A Minibinder for a NifU N-Terminal Domain

The binder covered a surface formed by the target's N-terminal helical region, a short neighbouring helix and the adjoining loops and strands, where small nonpolar side chains lay among charged ones. The target was the NIF system FeS cluster assembly NifU N-terminal domain-containing protein from Pseudomonadota. All structures and binding effects described here were computed, and none was measured.

Target sequence: MIDQLYQKAILKHAAAAIGHGAVDPADRHLTVHNPLCGDRITVSLTLEGEKISSFAHKTKACVLCQASASILAESIVNETHESLEIVYQNLKSGLSDKQLTEWPEDKWRALHIFQPVSDHKNRFTCVTLPFEATLKALNGDKS

Starting binder: LKEIESDEDLEEFVREHRGYDFLQEMYRRYRRYRARGRLTERDYDDLMDIGVEELRKTPGPRIERIANAMLVYFNRVANQ

The predicted pose of the binder on its target:
């Protein structure tokens, strides 16, 4: 049976690998493992006041996590902990409600590519992991 | 996973994973496209199609990582 989860748009974002690398020196740095899917991501970022000024990631993860990290990296500059939490909650509810096509901000609209993931609950964490790691890093968690 | 940063790295990566037929096909097509000159957007899209087809047939985190490593490099070359 052919799995419709793997769409070309997902692979294109994963391969674009925007933000792959590290920020040095970083204000926040955290590695998170997801034991459910085996994914591992390291995020590093700088802050200017409450705003994220630079961001990088290194992933050893599935293409869903790679694509999510790339989209996050493309759009995260100038977000705050609070605004990113809102994006994260919208992503989670959109996956659960199968409604990823409506985003209030244009820069997050690329997350609609994960609409096929809504039918695969065991893969939700793959998509959300880069956001979770970043929010944990912003909260002061350390590796 | 090592990053693929050159055609030499690519050859080594394919050699290390020679049990994966789809990588051999990606590599053969890549070599053919590069011999003609620049890797076009159409060439890259063709290589991407191989990856998508394999993942739909044989999903799994290992296949995903291997396919992505190749496609990251192809994307970089295509945008030179």
């Amino acid at each position: 049976m052919i799995d419709q989860l793997y769409q070309k748009a997902i692979l294109k974002h994963a391969a674009a690998a925007i933000g792959h690398g590290a920020v040095d020196p970083a204000d926040r740095h955290l590695t998170v493992h997801n034991p459910l899917c085996g994914d591992r991501i390291t995020v590093s970022l700088t802050l200017e006041g409450e705003k994220i000024s630079s961001f990088a990631h290194k992933t050893k993860a599935c293409v869903l996590c790679q694509a999510s990290a790339s989209i996050l990296a493309e759009s995260i500059v100038n977000e705050t902990h609070e605004s990113l939490e809102i994006v994260y909650q919208n992503l989670k509810s959109g996956l659960s409600d199968k409604q990823l096509t409506e985003w209030p901000e244009d820069k997050w609209r690329a997350l609609h590519i994960f609409q096929p993931v809504s039918d695969h609950k065991n893969r939700f964490t793959c998509v959300t992991l880069p956001f979770e790691a970043t929010l944990k890093a912003l909260n002061g968690d350390k590796s | 996973l090592k990053e693929i940063e050159s055609d030499e790295d690519l050859e080594e990566f394919v050699r290390e994973h020679r049990g994966y037929d789809f990588l051999q096909e990606m590599y053969r097509r890549y070599r053919r496209y590069r011999a003609r000159g620049r890797l076009t957007e159409r060439d890259y899209d063709d290589l991407m199609d191989i990856g998508v087809e394999e993942l739909r047939k044989t999903p799994g985190p290992r296949i995903e990582r291997i396919a992505n490593a190749m496609l990251v490099y192809f994307n970089r070359v295509a945008n030179q």

The 80-residue binder made contact mainly through its third and fourth helices. Each candidate was built from, and compared with, the best design so far, called the template. Mutations are always in the binder, and residues in three-letter form belong to the target unless marked as the binder's.

1. The first candidate changed aspartate 45 to asparagine and arginine 65 to lysine. The aspartate, in helix 3, formed salt bridges with Lys8 and Lys12, while the arginine, in helix 4, grazed Gly38, Asp39, Lys60 and Ala61. The pair pushed predicted binding downward. The asparagine only rested against Lys8, and the new lysine paired with Asp39 and touched Ala61. The lost salt bridges may have outweighed the new one.

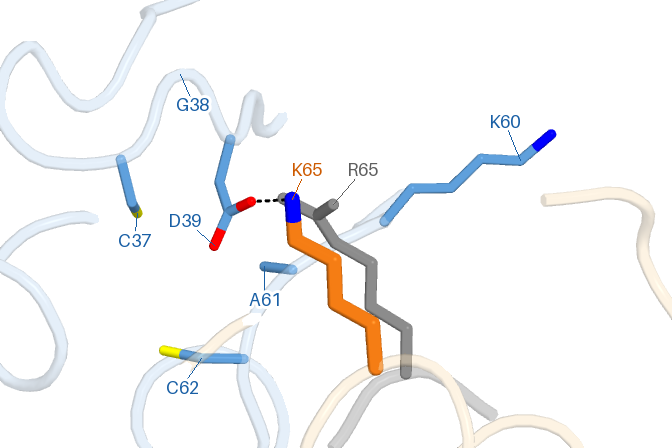
Arginine 65 to lysine near Asp39, Lys60 and Ala61, with the old side chain gray, the new one orange and target residues blue. Dashes in these pictures mark polar contacts in a single prediction; the text follows the consensus of the predictions, so the two can differ.

2. Leucine 55 to arginine was combined with arginine 56 to threonine, both in helix 3. The leucine lay against Tyr6 and Leu11, and the arginine leaned on Tyr6 and hydrogen-bonded to its backbone. Together, the mutations severely impaired modelled binding. No reliable binding arrangement emerged. Placing a charge against nonpolar residues was one plausible cause, though either mutation could have contributed.

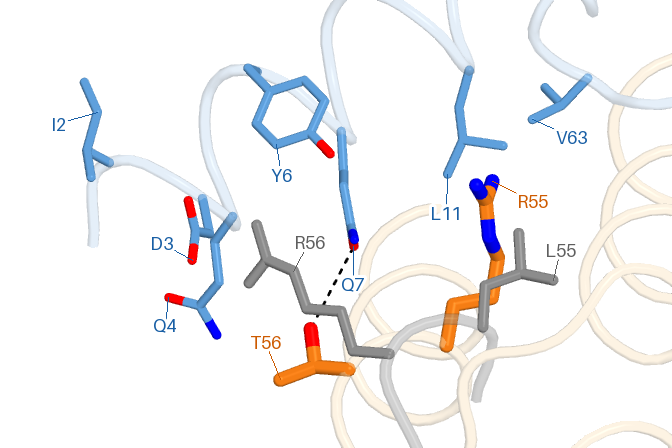
Leucine 55 to arginine and arginine 56 to threonine, with Asp3, Tyr6 and Leu11.

3. Arginine 56 to glutamine altered the same Tyr6 contact, and leucine 71 to isoleucine changed a helix 4 residue that only brushed Leu11 and Ala15. The candidate showed a large loss in predicted affinity. Yet the glutamine kept the interactions with Tyr6, and the isoleucine settled against Leu11 and Ala15, so the contacts did not explain the loss.

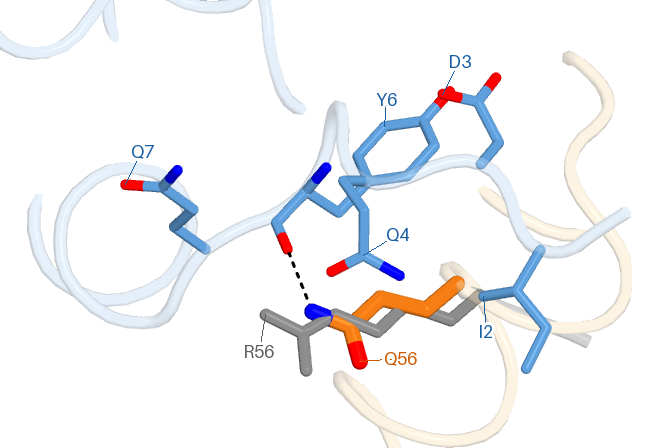
Arginine 56 to glutamine beside Asp3, Tyr6 and Gln7.

4. Glutamate 64 to glutamine replaced a helix 4 residue that hydrogen-bonded to Tyr6 and the Val63 backbone, lay against Tyr6, Cys62 and Val63, and formed a salt bridge with Arg123. The mutation lowered computed binding. Glutamine kept the hydrogen bonds but lost Arg123 and Cys62, and several contacts elsewhere lapsed. Since the side chains are nearly the same shape, the charge probably mattered.

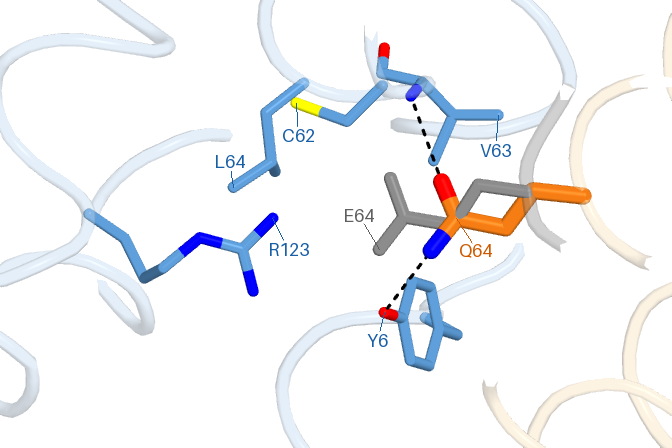
Glutamate 64 to glutamine among Tyr6, Cys62, Val63 and Arg123.

5. Methionine 48 to glutamine changed a helix 3 residue nestled against Lys8, Leu11 and Lys12. In this binder, it greatly weakened predicted binding. Glutamine hydrogen-bonded to the Lys8 backbone but left Leu11 and Lys12, and the binder's Asp45 lost its salt bridge to Lys12. A polar amide was presumably a poor partner for leucine and the hydrocarbon stems of the lysines.

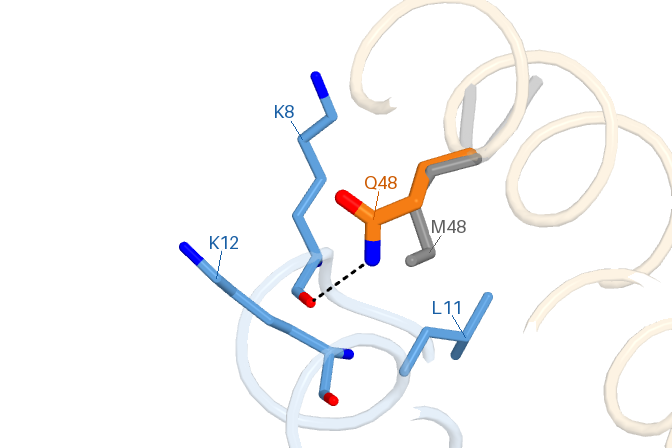
Methionine 48 to glutamine, with Lys8, Leu11 and Lys12.

6. Asparagine 75 to tryptophan enlarged a helix 4 residue that touched Ala15. Expected affinity fell below that of the template. The ring reached both Ala15 and Ala16, but the binder's Asp45 lost its packing on Lys8 and its salt bridge to Lys12. The added bulk may have shifted the binder slightly.

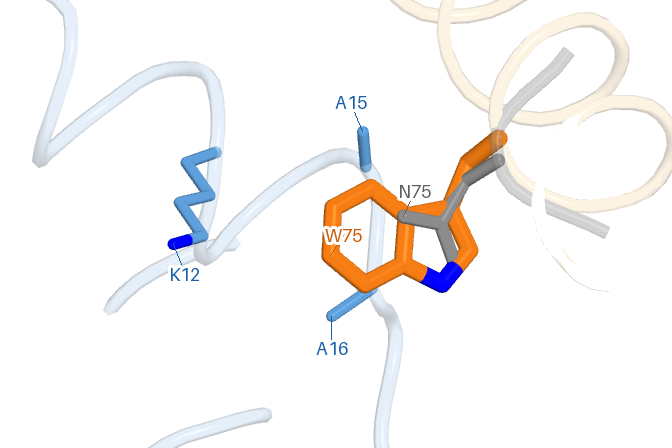
Asparagine 75 to tryptophan near Lys12, Ala15 and Ala16.

7. Aspartate 45 to tryptophan was paired with leucine 55 to valine. The original residues engaged Lys8 and Lys12, and Tyr6 and Leu11, respectively. These mutations drove predicted binding sharply downward. The binder docked differently, with the tryptophan on Val63, Leu64 and Arg123 and the valine on Leu11 and Ala15. Losing the charge pairing while shortening a nonpolar contact may have undermined the original arrangement.

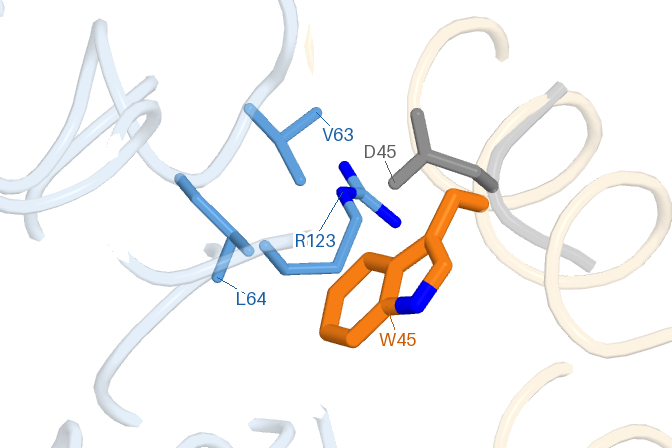
Aspartate 45 to tryptophan near Val63, Leu64 and Arg123, with the old binder laid onto the new pose.

8. Glutamate 3 to leucine changed a loop residue hydrogen-bonded to His20, while leucine 55 to tryptophan changed the residue against Tyr6 and Leu11. The combination badly impaired computed binding. The complex could not be modelled with confidence. Leucine cannot make that side-chain hydrogen bond and tryptophan may have been too large, but the two effects could not be separated.

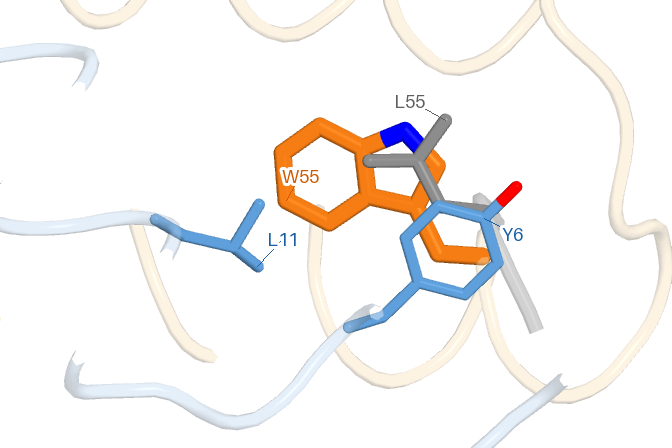
Leucine 55 to tryptophan beside Tyr6 and Leu11.

9. Glutamate 64 to phenylalanine was joined by valine 72 to tyrosine. The glutamate linked Tyr6, Val63 and Arg123, and the valine, in helix 4, rested on Ala15 and Ala17. Predicted affinity dropped far below the template's. No dependable placement was found. Phenylalanine could supply none of the glutamate's polar interactions, and tyrosine may have crowded the alanines.

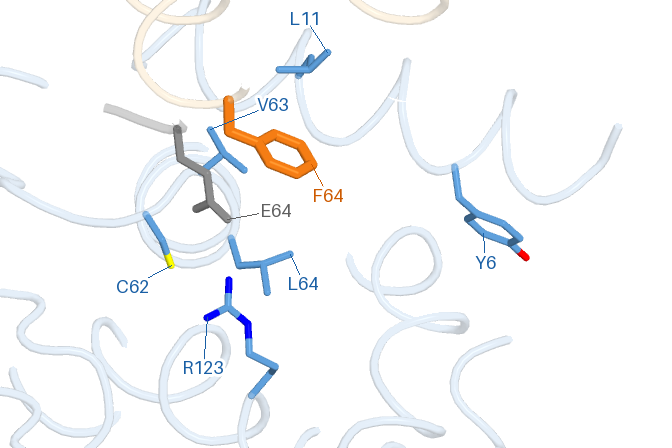
Glutamate 64 to phenylalanine among Tyr6, Val63 and Arg123.

10. The next mutations were aspartate 49 to tryptophan and arginine 56 to leucine. In helix 3, the aspartate formed a salt bridge with Lys8 and the arginine held the Tyr6 backbone. The pair sent modelled binding steeply downward. The binder's position on the target became uncertain, perhaps because neither new side chain could reproduce those polar links.

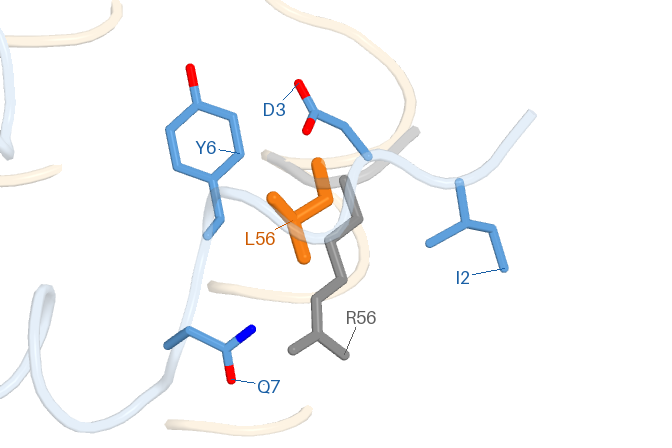
Arginine 56 to leucine near Asp3 and Tyr6, with the variant laid onto the earlier design's pose.

11. Proline 59 to leucine changed a residue that touched Tyr6 from the loop between helices 3 and 4. Introduced alone, it impaired predicted binding. Leucine still met Tyr6, but the binder's Glu64 lost Cys62 and its Asn75 lost Ala15. Proline's rigid backbone may have helped to position helix 4.

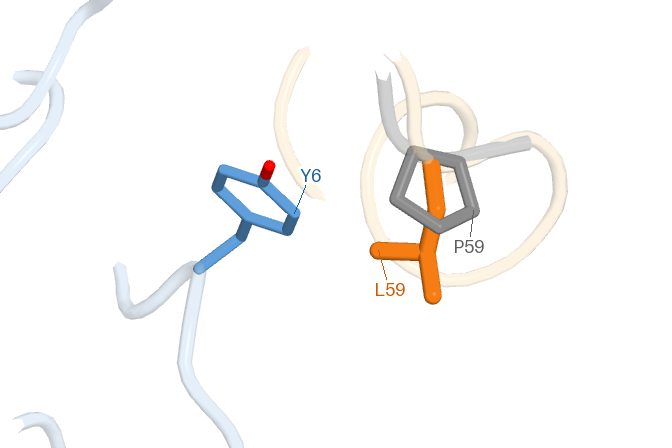
Proline 59 to leucine beside Tyr6.

12. Valine 72 to isoleucine added a carbon to the side chain resting on Ala15 and Ala17. The candidate gained predicted affinity and became the template. Isoleucine kept both partners, while the backbone of the binder's Gly60 gained a hydrogen bond to Tyr6 and its Arg65 settled on Ala61. A modest enlargement probably filled the space beside the alanines better.

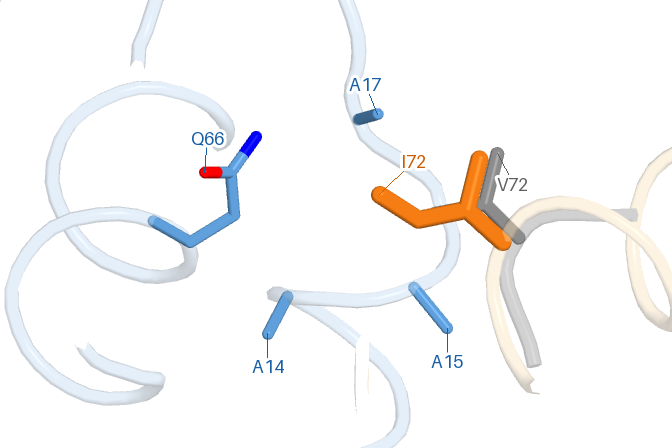
Valine 72 to isoleucine, with Ala14, Ala15 and Ala17.

13. Arginine 56 to asparagine shortened a side chain that, in this template, lay against Asp3 and Tyr6 and hydrogen-bonded to both backbones. The mutation pushed computed binding down. Asparagine kept Tyr6 and touched Gln4 but lost Asp3, and the binder's Glu3, Pro59 and Gly60 lost their links to His20, Ile2 and Tyr6, respectively. Arginine's reach and multiple hydrogen-bond donors seemed better suited to this stretch of backbone.

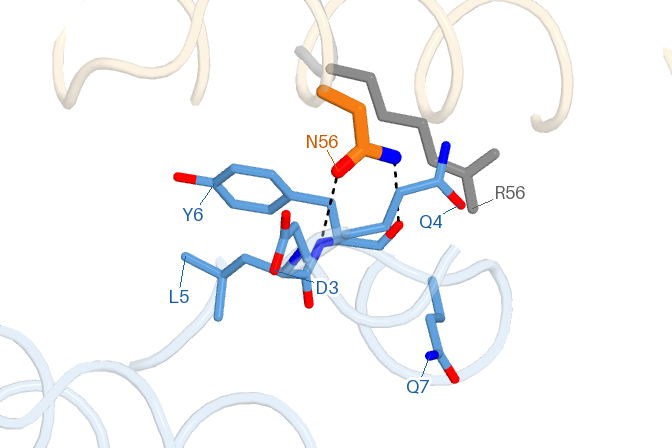
Arginine 56 to asparagine near Asp3, Gln4 and Tyr6.

14. Asparagine 68 to valine replaced a helix 4 residue lying against Ala14 and Val63. The mutation improved predicted binding and was carried forward. Valine retained both contacts and added Gln66. A compact nonpolar group probably suited these neighbours better than an amide, which is costly to bury without a hydrogen-bond partner.

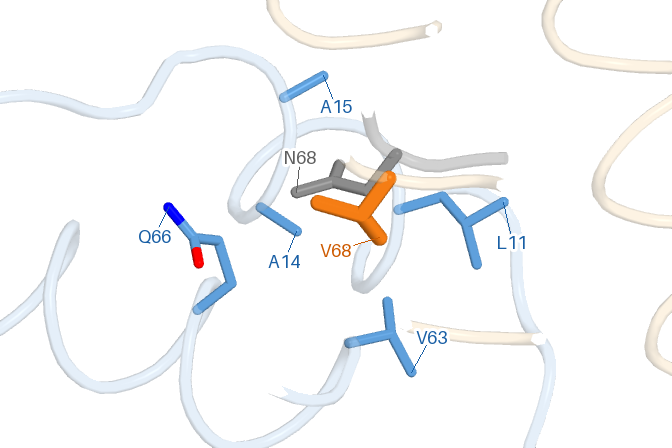
Asparagine 68 to valine among Ala14, Val63 and Gln66.

15. Methionine 48 to leucine was combined with proline 61 to tyrosine. The methionine packed against Lys8, Leu11 and Lys12, and the proline, early in helix 4, touched Cys37. Expected affinity rose above the template's, and both mutations were kept. Leucine preserved the methionine's contacts, while tyrosine hydrogen-bonded to Asp39 and lay on Ala61 and Cys62. The binder's Arg65 gave up Cys37 and Asp39 for Lys60, and its Gly60 lost the bond to Tyr6. Either a snugger leucine or the new ring could have supplied the gain.

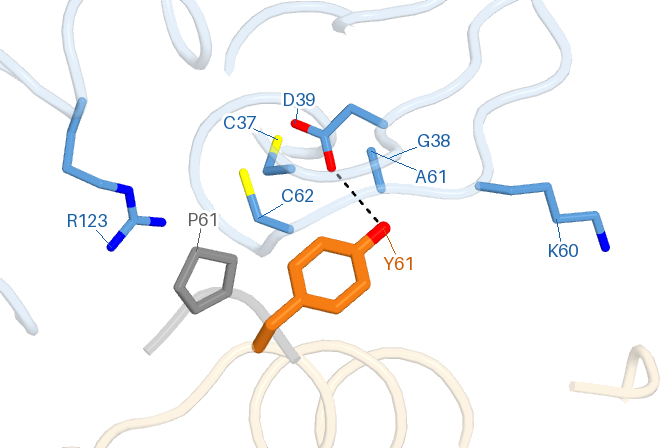
Proline 61 to tyrosine near Cys37, Asp39, Ala61 and Cys62.

16. Tyrosine 61 to histidine exchanged the ring that engaged Asp39, Ala61 and Cys62. Predicted binding moved essentially nowhere, and the template kept its tyrosine. Histidine lay against Cys37, Cys62 and Arg123, while the binder's Arg65 left Lys60 and regained Asp39 and the Cys37 backbone. The two arrangements appeared to be roughly equivalent ways of satisfying Asp39.

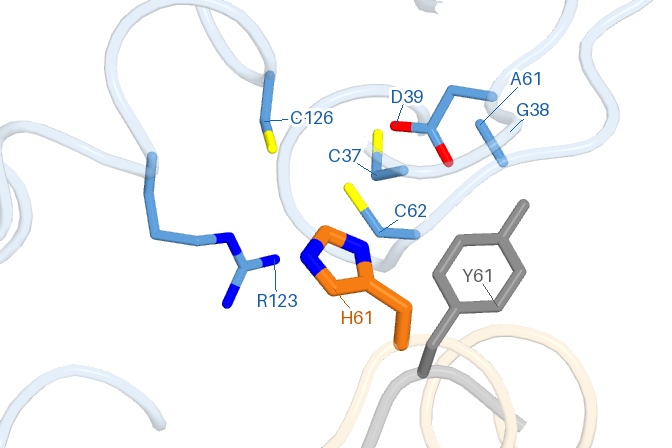
Tyrosine 61 to histidine among Cys37, Asp39, Cys62 and Arg123.

17. Glutamate 64 to aspartate took one carbon from the side chain linking Tyr6, Cys62, Val63 and Arg123. In this binder, it strongly impaired modelled binding. Aspartate held Cys62 and Val63 but lost Tyr6 and Arg123. The binder's Tyr61 also lost Asp39, and its Arg65 came close to the like-charged Lys60. Taken with the glutamine result, this suggested that the site required both length and charge.

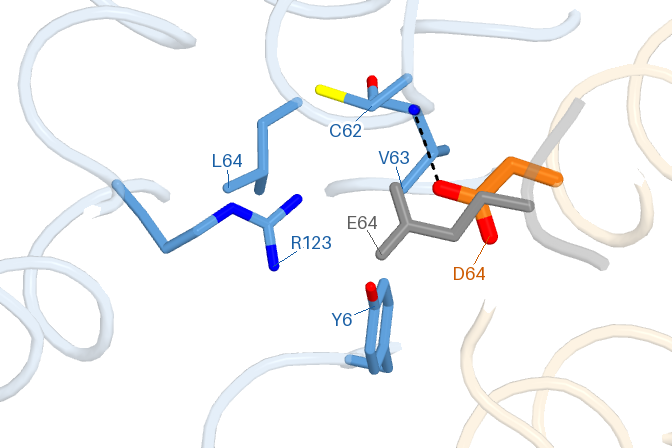
Glutamate 64 to aspartate, with Tyr6, Val63 and Arg123.

18. Aspartate 45 to glycine accompanied leucine 55 to phenylalanine. The aspartate paired with Lys8, and the leucine lay on Tyr6 and Leu11. The candidate lost predicted affinity relative to the template. Glycine made a backbone hydrogen bond to Lys8, phenylalanine extended its packing to Val63, and the binder's Tyr61 traded Asp39 for Arg123 and Cys126. The missing salt bridge, a less stable helix or the larger ring could each have contributed.

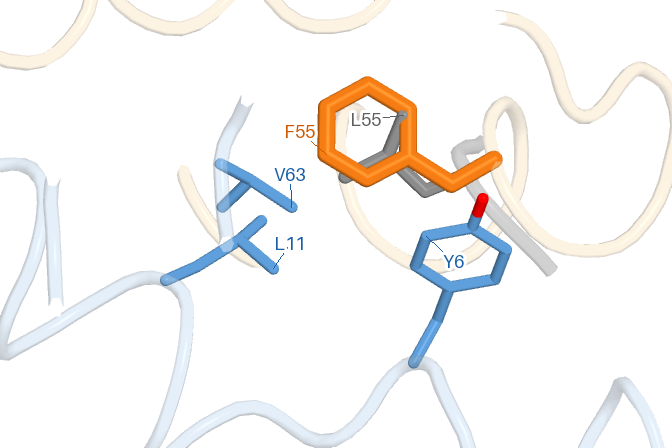
Leucine 55 to phenylalanine beside Tyr6, Leu11 and Val63.

Candidate 15 was the best overall, carrying methionine 48 to leucine, proline 61 to tyrosine, asparagine 68 to valine and valine 72 to isoleucine. Its predicted binding was far better than that of the starting design, and its interface was modelled with confidence.

Final binder: LKEIESDEDLEEFVREHRGYDFLQEMYRRYRRYRARGRLTERDYDDLLDIGVEELRKTPGYRIERIAVAMLIYFNRVANQ

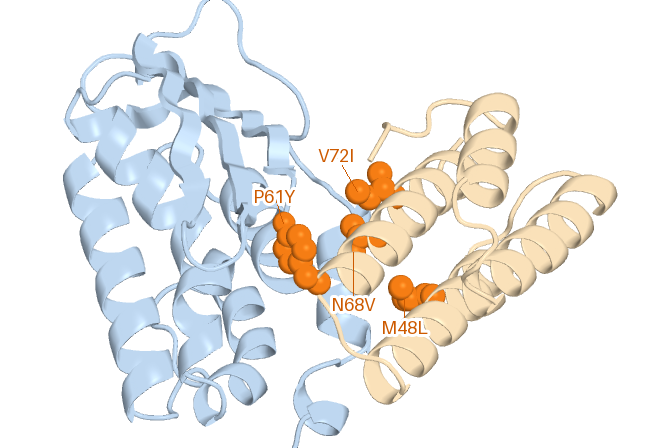
The final complex, with the target pale blue, the binder pale orange and the side chains that differ from the start as orange spheres.

The predictions favored medium-sized nonpolar side chains along the target's helical face: leucine at binder position 48 against Leu11 and the lysine stems, valine at 68 against Ala14 and Val63, and isoleucine at 72 against Ala15 and Ala17. At the polar sites they favored glutamate at 64 to span Tyr6 and Arg123, and arginine at 56 for the Asp3 and Tyr6 backbones. Proline was preferred at 59, while tyrosine and histidine served about equally at 61. Leucine at 55 and the aspartates at 45 and 49, facing Lys8, also appeared worth keeping, although they were only ever changed alongside other residues. The predictions argued against a polar amide at 48, a shorter or uncharged residue at 64 and tryptophan at 75, and, less directly, against large rings at 45, 49, 55 and 72.